Q: The target is a bAvd-like domain-containing protein.

Target sequence: MEDLKIRRKCEEMIAYGYVALRQFPKFERHVLAAEIRGSMWGVLRLIVVCNKRYHKKTTMQDLDAELDLLRSQVRTAFALQYIDLKKYETWSRHIDEIGRMIGGWFKSLSRGAGDA

Starting minibinder: QSELTALLIEFEMVQELMMDLLKDAEDEGDPEKAAELKKDFAEVMADMAEDIEEEEEEEEEEEEEQ

Predicted complex (target, then binder):
Amino acid sequence: MEDLKIRRKCEEMIAYGYVALRQFPKFERHVLAAEIRGSMWGVLRLIVVCNKRYHKKTTMQDLDAELDLLRSQVRTAFALQYIDLKKYETWSRHIDEIGRMIGGWFKSLSRGAGDA
Amino acid sequence: QSELTALLIEFEMVQELMMDLLKDAEDEGDPEKAAELKKDFAEVMADMAEDIEEEEEEEEEEEEEQ
Repeated sequence: MEDLKIRRKCEEMIAYGYVALRQFPKFERHVLAAEIRGSMWGVLRLIVVCNKRYHKKTTMQDLDAELDLLRSQVRTAFALQYIDLKKYETWSRHIDEIGRMIGGWFKSLSRGAGDA
Repeated sequence: QSELTALLIEFEMVQELMMDLLKDAEDEGDPEKAAELKKDFAEVMADMAEDIEEEEEEEEEEEEEQ
């Protein structure tokens, strides 16, 4: 239930990310844009892996770290002026929403959701 | 595994993602979201197709130089 909502929000973020990446200069296609695409799909992969695992703590830590990397990459894209303020704010809201959902998921496991 | 193969795989992954989101928006009866997704989908996939064409040209040029 919660994993389906987090996964859907991540998918929506990835779709938005591809829209924003259209504005990047072509020389970044295989550099920063490629790194961001990898990080976005990496977040989705870690959500799926986390849902499949019995012991989730390490995978959730990796997920949190990957999301922080993505946040930093998006901020870098804004600092380099590859995306405008509106796209930066919208993309960051997607990322922050996913982060809040992951935080809630982790707290649920930590407060007595069993041995997970 | 060539860079072209990687781009084709990514193209298919993004296409599936966008189609799933569009289907969900249509099933929810949200025509504004569906219309926005259709526009975004068309533009993203066109750009990715251009990237694939450019990679094909680069690989052809490399082969001709050999």

A: All structures and outcomes here are predictions of the interface, untested by experiment.

Q: The first mutant makes K33R and E50H in the binder's second helix. Lys33 forms a salt bridge with target Glu12, and Glu50 has no steady contact. What happens?

A: The prediction is essentially unchanged, so the starting design remains the parent. Arg33 keeps the bridge and His50 stays unengaged, suggesting that either positive side chain serves at 33.

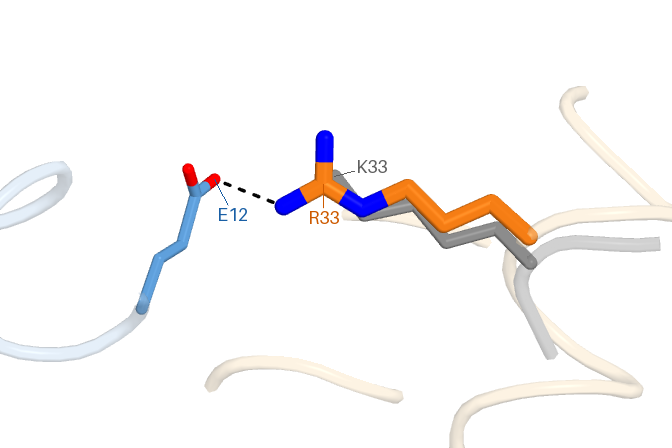
K33R beside target Glu12, with the old side chain gray, the new one orange and target residues blue. Here and below, any dashes link polar atoms that lie close in one sampled model; the text goes by what most predictions agree on, which may be fewer bonds.

Q: What about E43D with D47Q? Both binder acids lie against target Arg22 and pair with its charge.

A: This is a predicted gain and becomes the parent. The shorter Asp43 keeps its salt bridge, while neutral Gln47 simply rests against Arg22. One acid may be enough here, though the contacts don't explain the improvement.

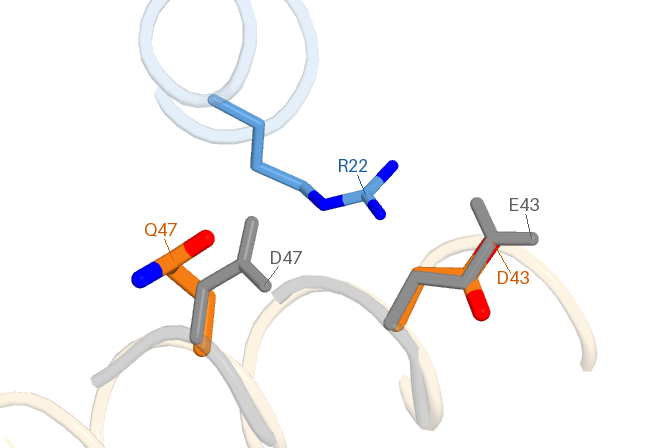
E43D and D47Q with target Arg22.

Q: And L17T with V44F? Leu17, in the binder's first helix, touches target Glu11, Ile14, Ala15 and Trp41; Val44, in the second, meets target Tyr18 and Val19.

A: The mutant comes out behind in the prediction and adopts a different pose. Thr17 touches only target Glu12 and Ala15, while Phe44 adds target Arg22. Lost hydrophobic contact at 17 or extra bulk at 44 could be responsible.

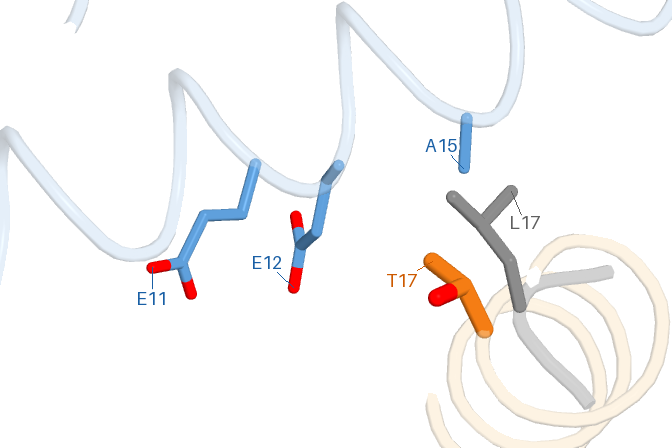
L17T near target Glu11, Glu12 and Ala15, with the old binder overlaid on the new pose.

Q: How do E10D and Q47D fare? Binder Glu10 lies against target Tyr18, hydrogen-bonds to it and bridges to target Arg37; Gln47 touches target Arg22.

A: They come out level, and the parent stays. Asp10 keeps Arg37 but loses Tyr18, while Asp47 restores a salt bridge to Arg22. The effects may offset each other.

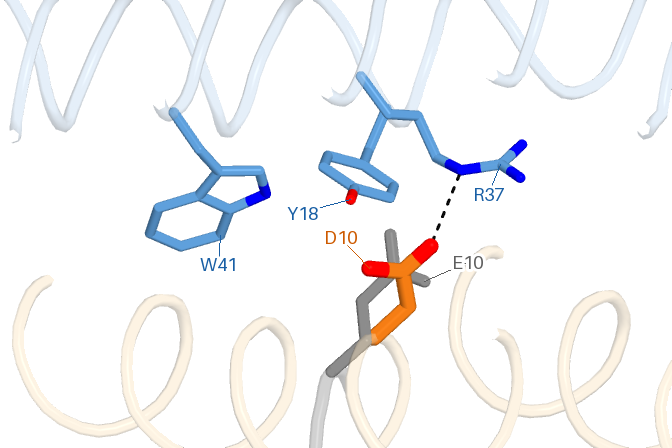
E10D with target Tyr18, Arg37 and Trp41.

Q: Take E10R with E28D. Binder Glu10 engages target Tyr18 and Arg37, and Glu28 pairs with target Arg8.

A: The predicted loss is large, and the binder cannot be placed reliably. A positive charge facing Arg37 plausibly causes repulsion, though the shorter Asp28 might also fall short of Arg8.

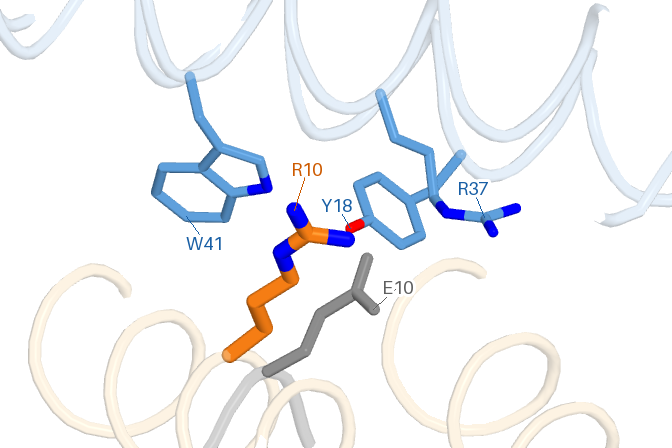
E10R with target Tyr18, Arg37 and Trp41.

Q: What of M18F with E32K? Binder Met18 touches target Ala15, and Glu32 has no lasting partner.

A: The pair is computed to be favorable and is carried forward. Phe18 still meets Ala15, Lys32 remains free, and binder Leu21 gains contact with target Arg8. A rigid ring may cover the small alanine better, but the charge reversal could also contribute.

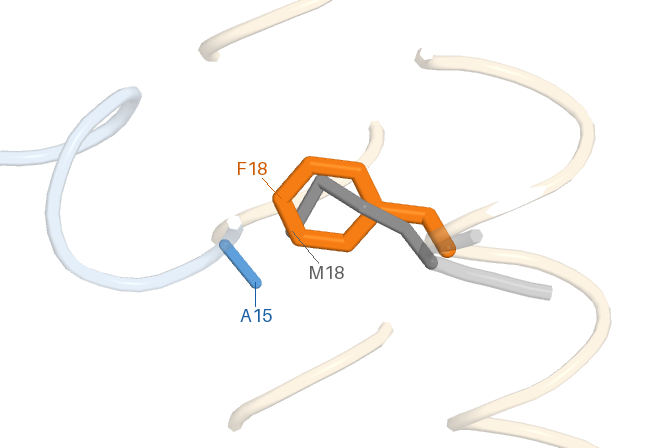
M18F beside target Ala15.

Q: Consider L17W with D43G. Binder Leu17 sits among target Glu11, Ile14, Ala15 and Trp41. Asp43 touches target Arg22, with a salt bridge and a backbone hydrogen bond.

A: This falls far behind in the prediction, with no dependable placement. Tryptophan may be too bulky for that site, while glycine removes the charge pairing and tends to destabilize helices.

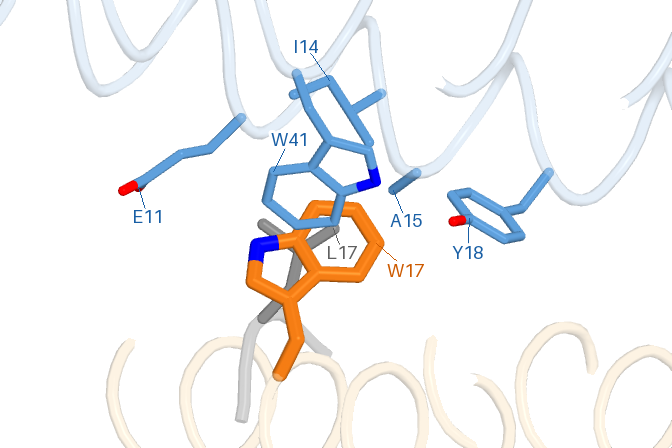
L17W among target Glu11, Ile14, Ala15, Tyr18 and Trp41.

Q: And V14L with D24Q? In the binder's first helix, Val14 touches target Tyr18, and Asp24 bridges to target Arg8.

A: A predicted loss follows. Leu14 extends to target Trp41, but Gln24 trades the salt bridge for a hydrogen bond, and binder Asp20 comes near the like-charged target Glu11. Poorer electrostatics may outweigh the extra hydrophobic contact.

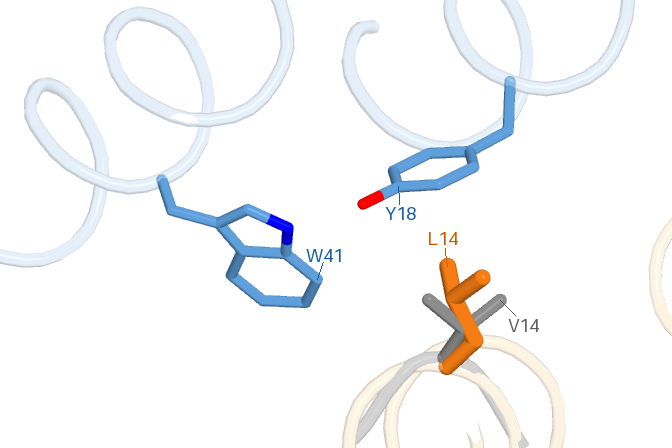
V14L with target Tyr18 and Trp41.

Q: What do F18H and K33E do? Binder Phe18 covers target Ala15, and Lys33 pairs with target Glu12.

A: They are computed to be strongly unfavorable. Neither new residue holds a steady contact. Histidine is probably a poorer partner for alanine's methyl group, and Glu33 likely turns attraction to Glu12 into repulsion.

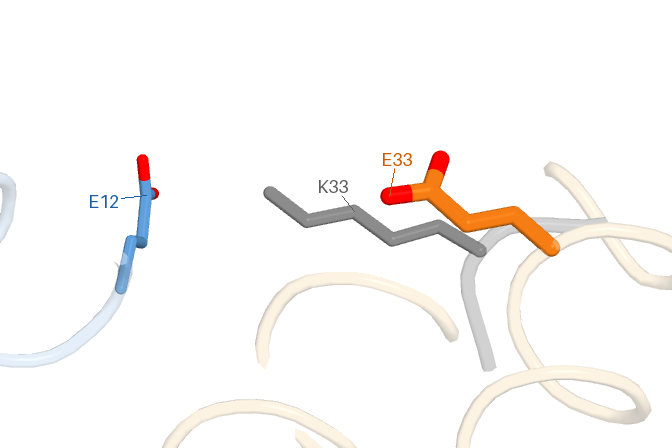
K33E near target Glu12.

Q: How about V14A with V44A? Both binder valines touch target Tyr18, and Val44 also meets target Val19.

A: The result is a large predicted loss. Ala14 still reaches Tyr18, but Ala44 only grazes it and loses Val19. That points tentatively to missing hydrophobic bulk at 44.

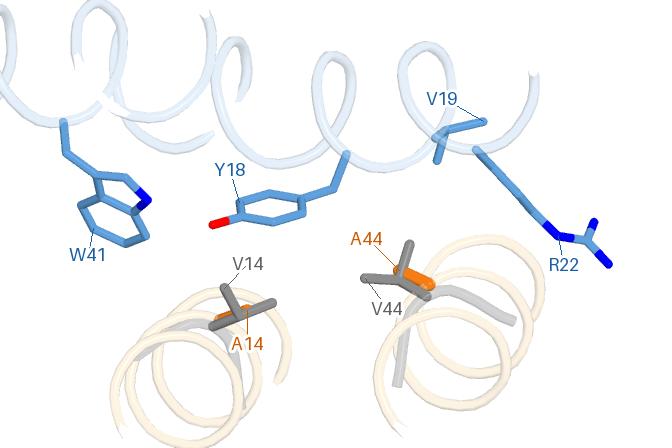
V44A and V14A with target Tyr18, Val19, Arg22 and Trp41.

Q: Next are L17V and Q47E. Binder Leu17 contacts target Glu11, Ile14, Ala15 and Trp41, while Gln47 leans on target Arg22.

A: The prediction hardly moves, so neither is kept. Val17 retains only Glu11 and Trp41, and Glu47 adds a salt bridge to Arg22. A smaller hydrophobic residue seems tolerable at 17, unless the bridge masks a cost.

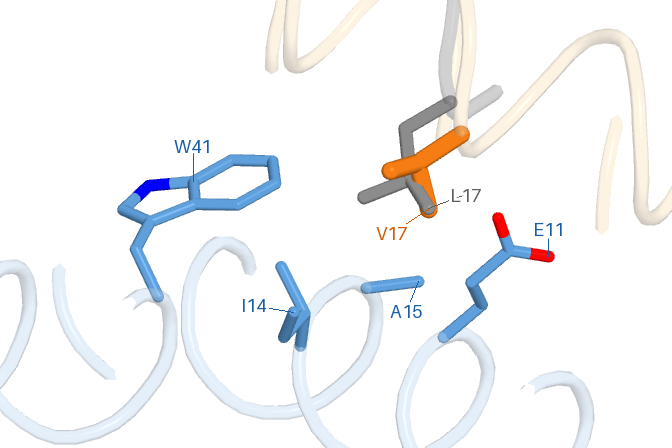
L17V with target Glu11, Ile14, Ala15 and Trp41.

Q: What if E10D is paired with V14A? Binder Glu10 engages target Tyr18 and Arg37, and Val14 touches that same tyrosine.

A: This mutant comes out ahead in the prediction and becomes the parent. Asp10 now keeps both the hydrogen bond and the salt bridge and also nestles against Arg37, while Ala14 retains Tyr18. Binder Glu3 and Leu7 reach target His30, and Leu7 also meets target Arg29. Shortening both side chains may let the first helix settle closer, since neither replacement brought a gain in its earlier pairing.

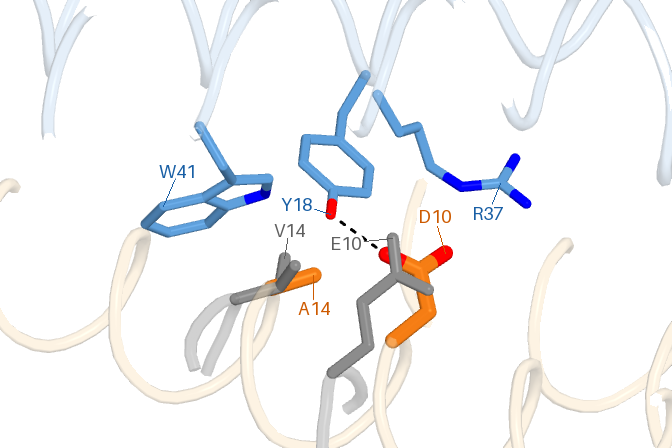
E10D and V14A with target Tyr18, Arg37 and Trp41.

Q: And L21K with V44A? Binder Leu21 lies along target Glu11 and Glu12; Val44 now touches target Tyr18, Val19 and Arg22.

A: The pair is computed to be very unfavorable, leaving the binder's position uncertain. Lysine might seem suited to those glutamates, but it gives up leucine's hydrophobic surface. V44A has now appeared in both this and an earlier large loss, so Lys21 need not be the cause.

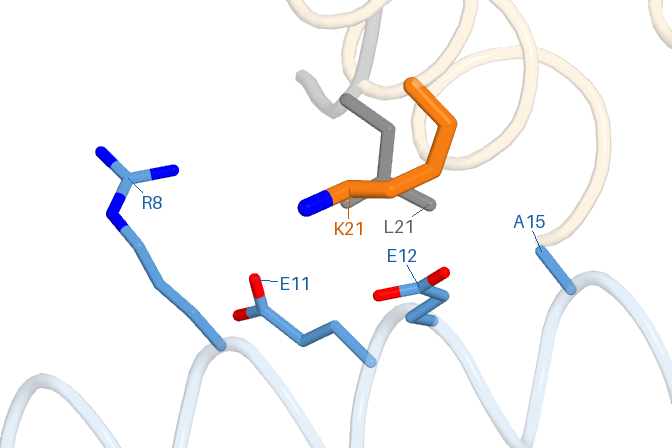
L21K with target Arg8, Glu11, Glu12 and Ala15.

Q: What about D51Y with E54W? Both acids, late in the binder's second helix, form salt bridges with target Arg29.

A: They land far behind in the prediction, and the pose shifts. Both rings touch Arg29, and Tyr51 also meets target Tyr18 and hydrogen-bonds to target Arg37. However, the bridges vanish and binder Asp10 loses Tyr18. Aromatic contact apparently cannot replace charge pairing here.

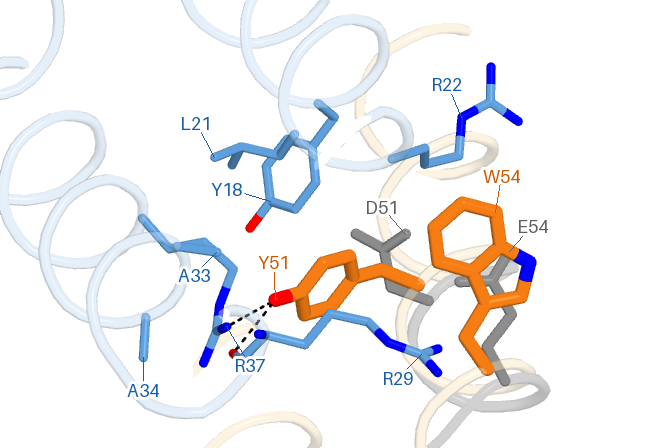
D51Y and E54W near target Tyr18, Arg22, Arg29 and Arg37, with the old binder overlaid on the new pose.

Q: Consider L7M with A14I. Binder Leu7 touches target Arg29 and His30, and Ala14 touches target Tyr18.

A: There is no real predicted change, and the parent stands. Met7 keeps only His30. Ile14 still meets Tyr18, while binder Leu17 and Phe18 lose their contacts with it, perhaps because isoleucine takes up that space.

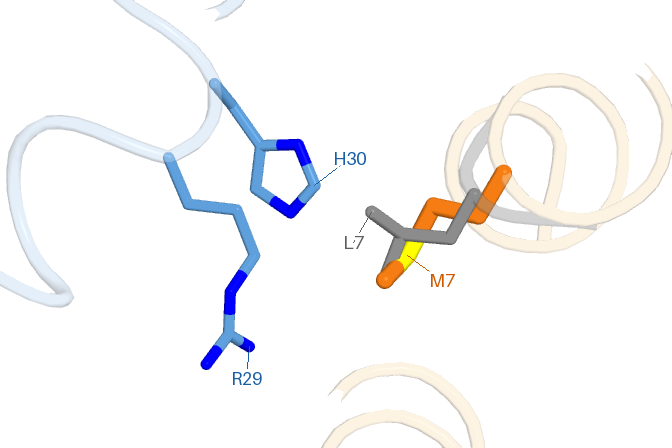
L7M with target Arg29 and His30.

Q: And A14I with E36Q? Binder Ala14 rests on target Tyr18, while Glu36 has no steady partner.

A: The prediction is again level, so both are dropped. Ile14 touches Tyr18, the same neighbors lose it, and Gln36 stays free. Extra bulk at 14 seems tolerated but unrewarded.

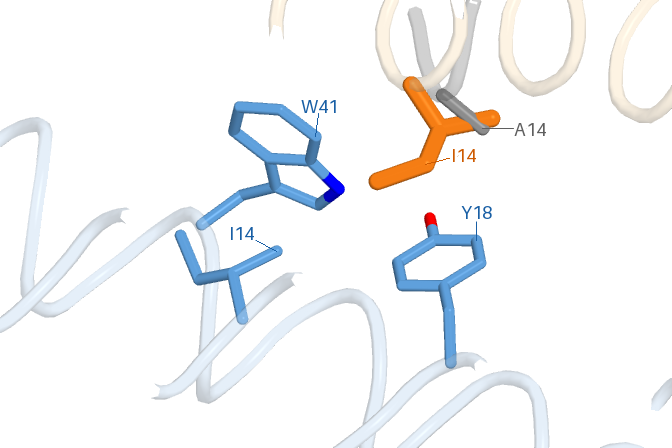
A14I with target Ile14, Tyr18 and Trp41.

Q: Which design is best overall?

A: The current parent, carrying E10D, V14A, M18F, E32K, E43D and D47Q. It shows a large predicted gain over the start, with a confidently modelled interface.

Final design: QSELTALLIDFEMAQELFMDLLKDAEDEGDPKKAAELKKDFADVMAQMAEDIEEEEEEEEEEEEEQ

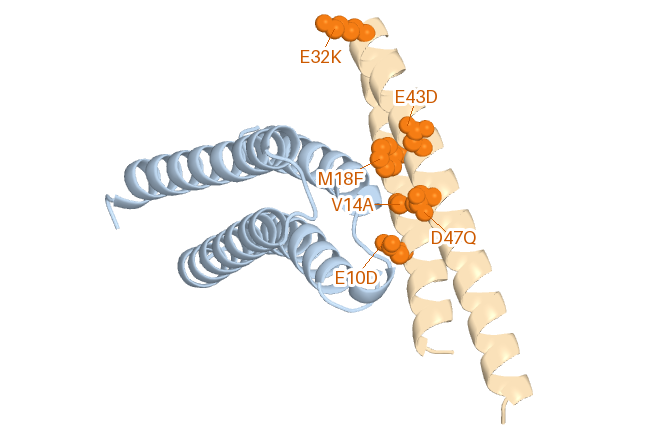
The final complex, with the target pale blue, the binder pale orange and side chains that differ from the start as orange spheres.

Q: What does this target want from a binder?

A: The predictions favor a hydrophobic center ringed by complementary charges, though paired replacements leave individual contributions uncertain. Binder Met13, Leu17, Phe18, Val44 and Met48 cover target Ile14, Ala15, Tyr18, Val19 and Trp41, with binder Leu21 alongside. Medium-sized hydrophobic side chains suit 17 and 44, and Ala14 works well with Asp10, which engages target Tyr18 and Arg37.

Around the edge, the predictions favor binder acids at 24 and 28 for target Arg8, at 43 for target Arg22, and at 51 and 54 for target Arg29. Binder position 33 suits lysine or arginine opposite target Glu12, while 47 needs no charge.

They argue against reversing the charge at binder positions 10 or 33, shrinking Val44 to alanine, putting tryptophan or polar residues in the hydrophobic center, and trading the acids at 51 and 54 for aromatic rings.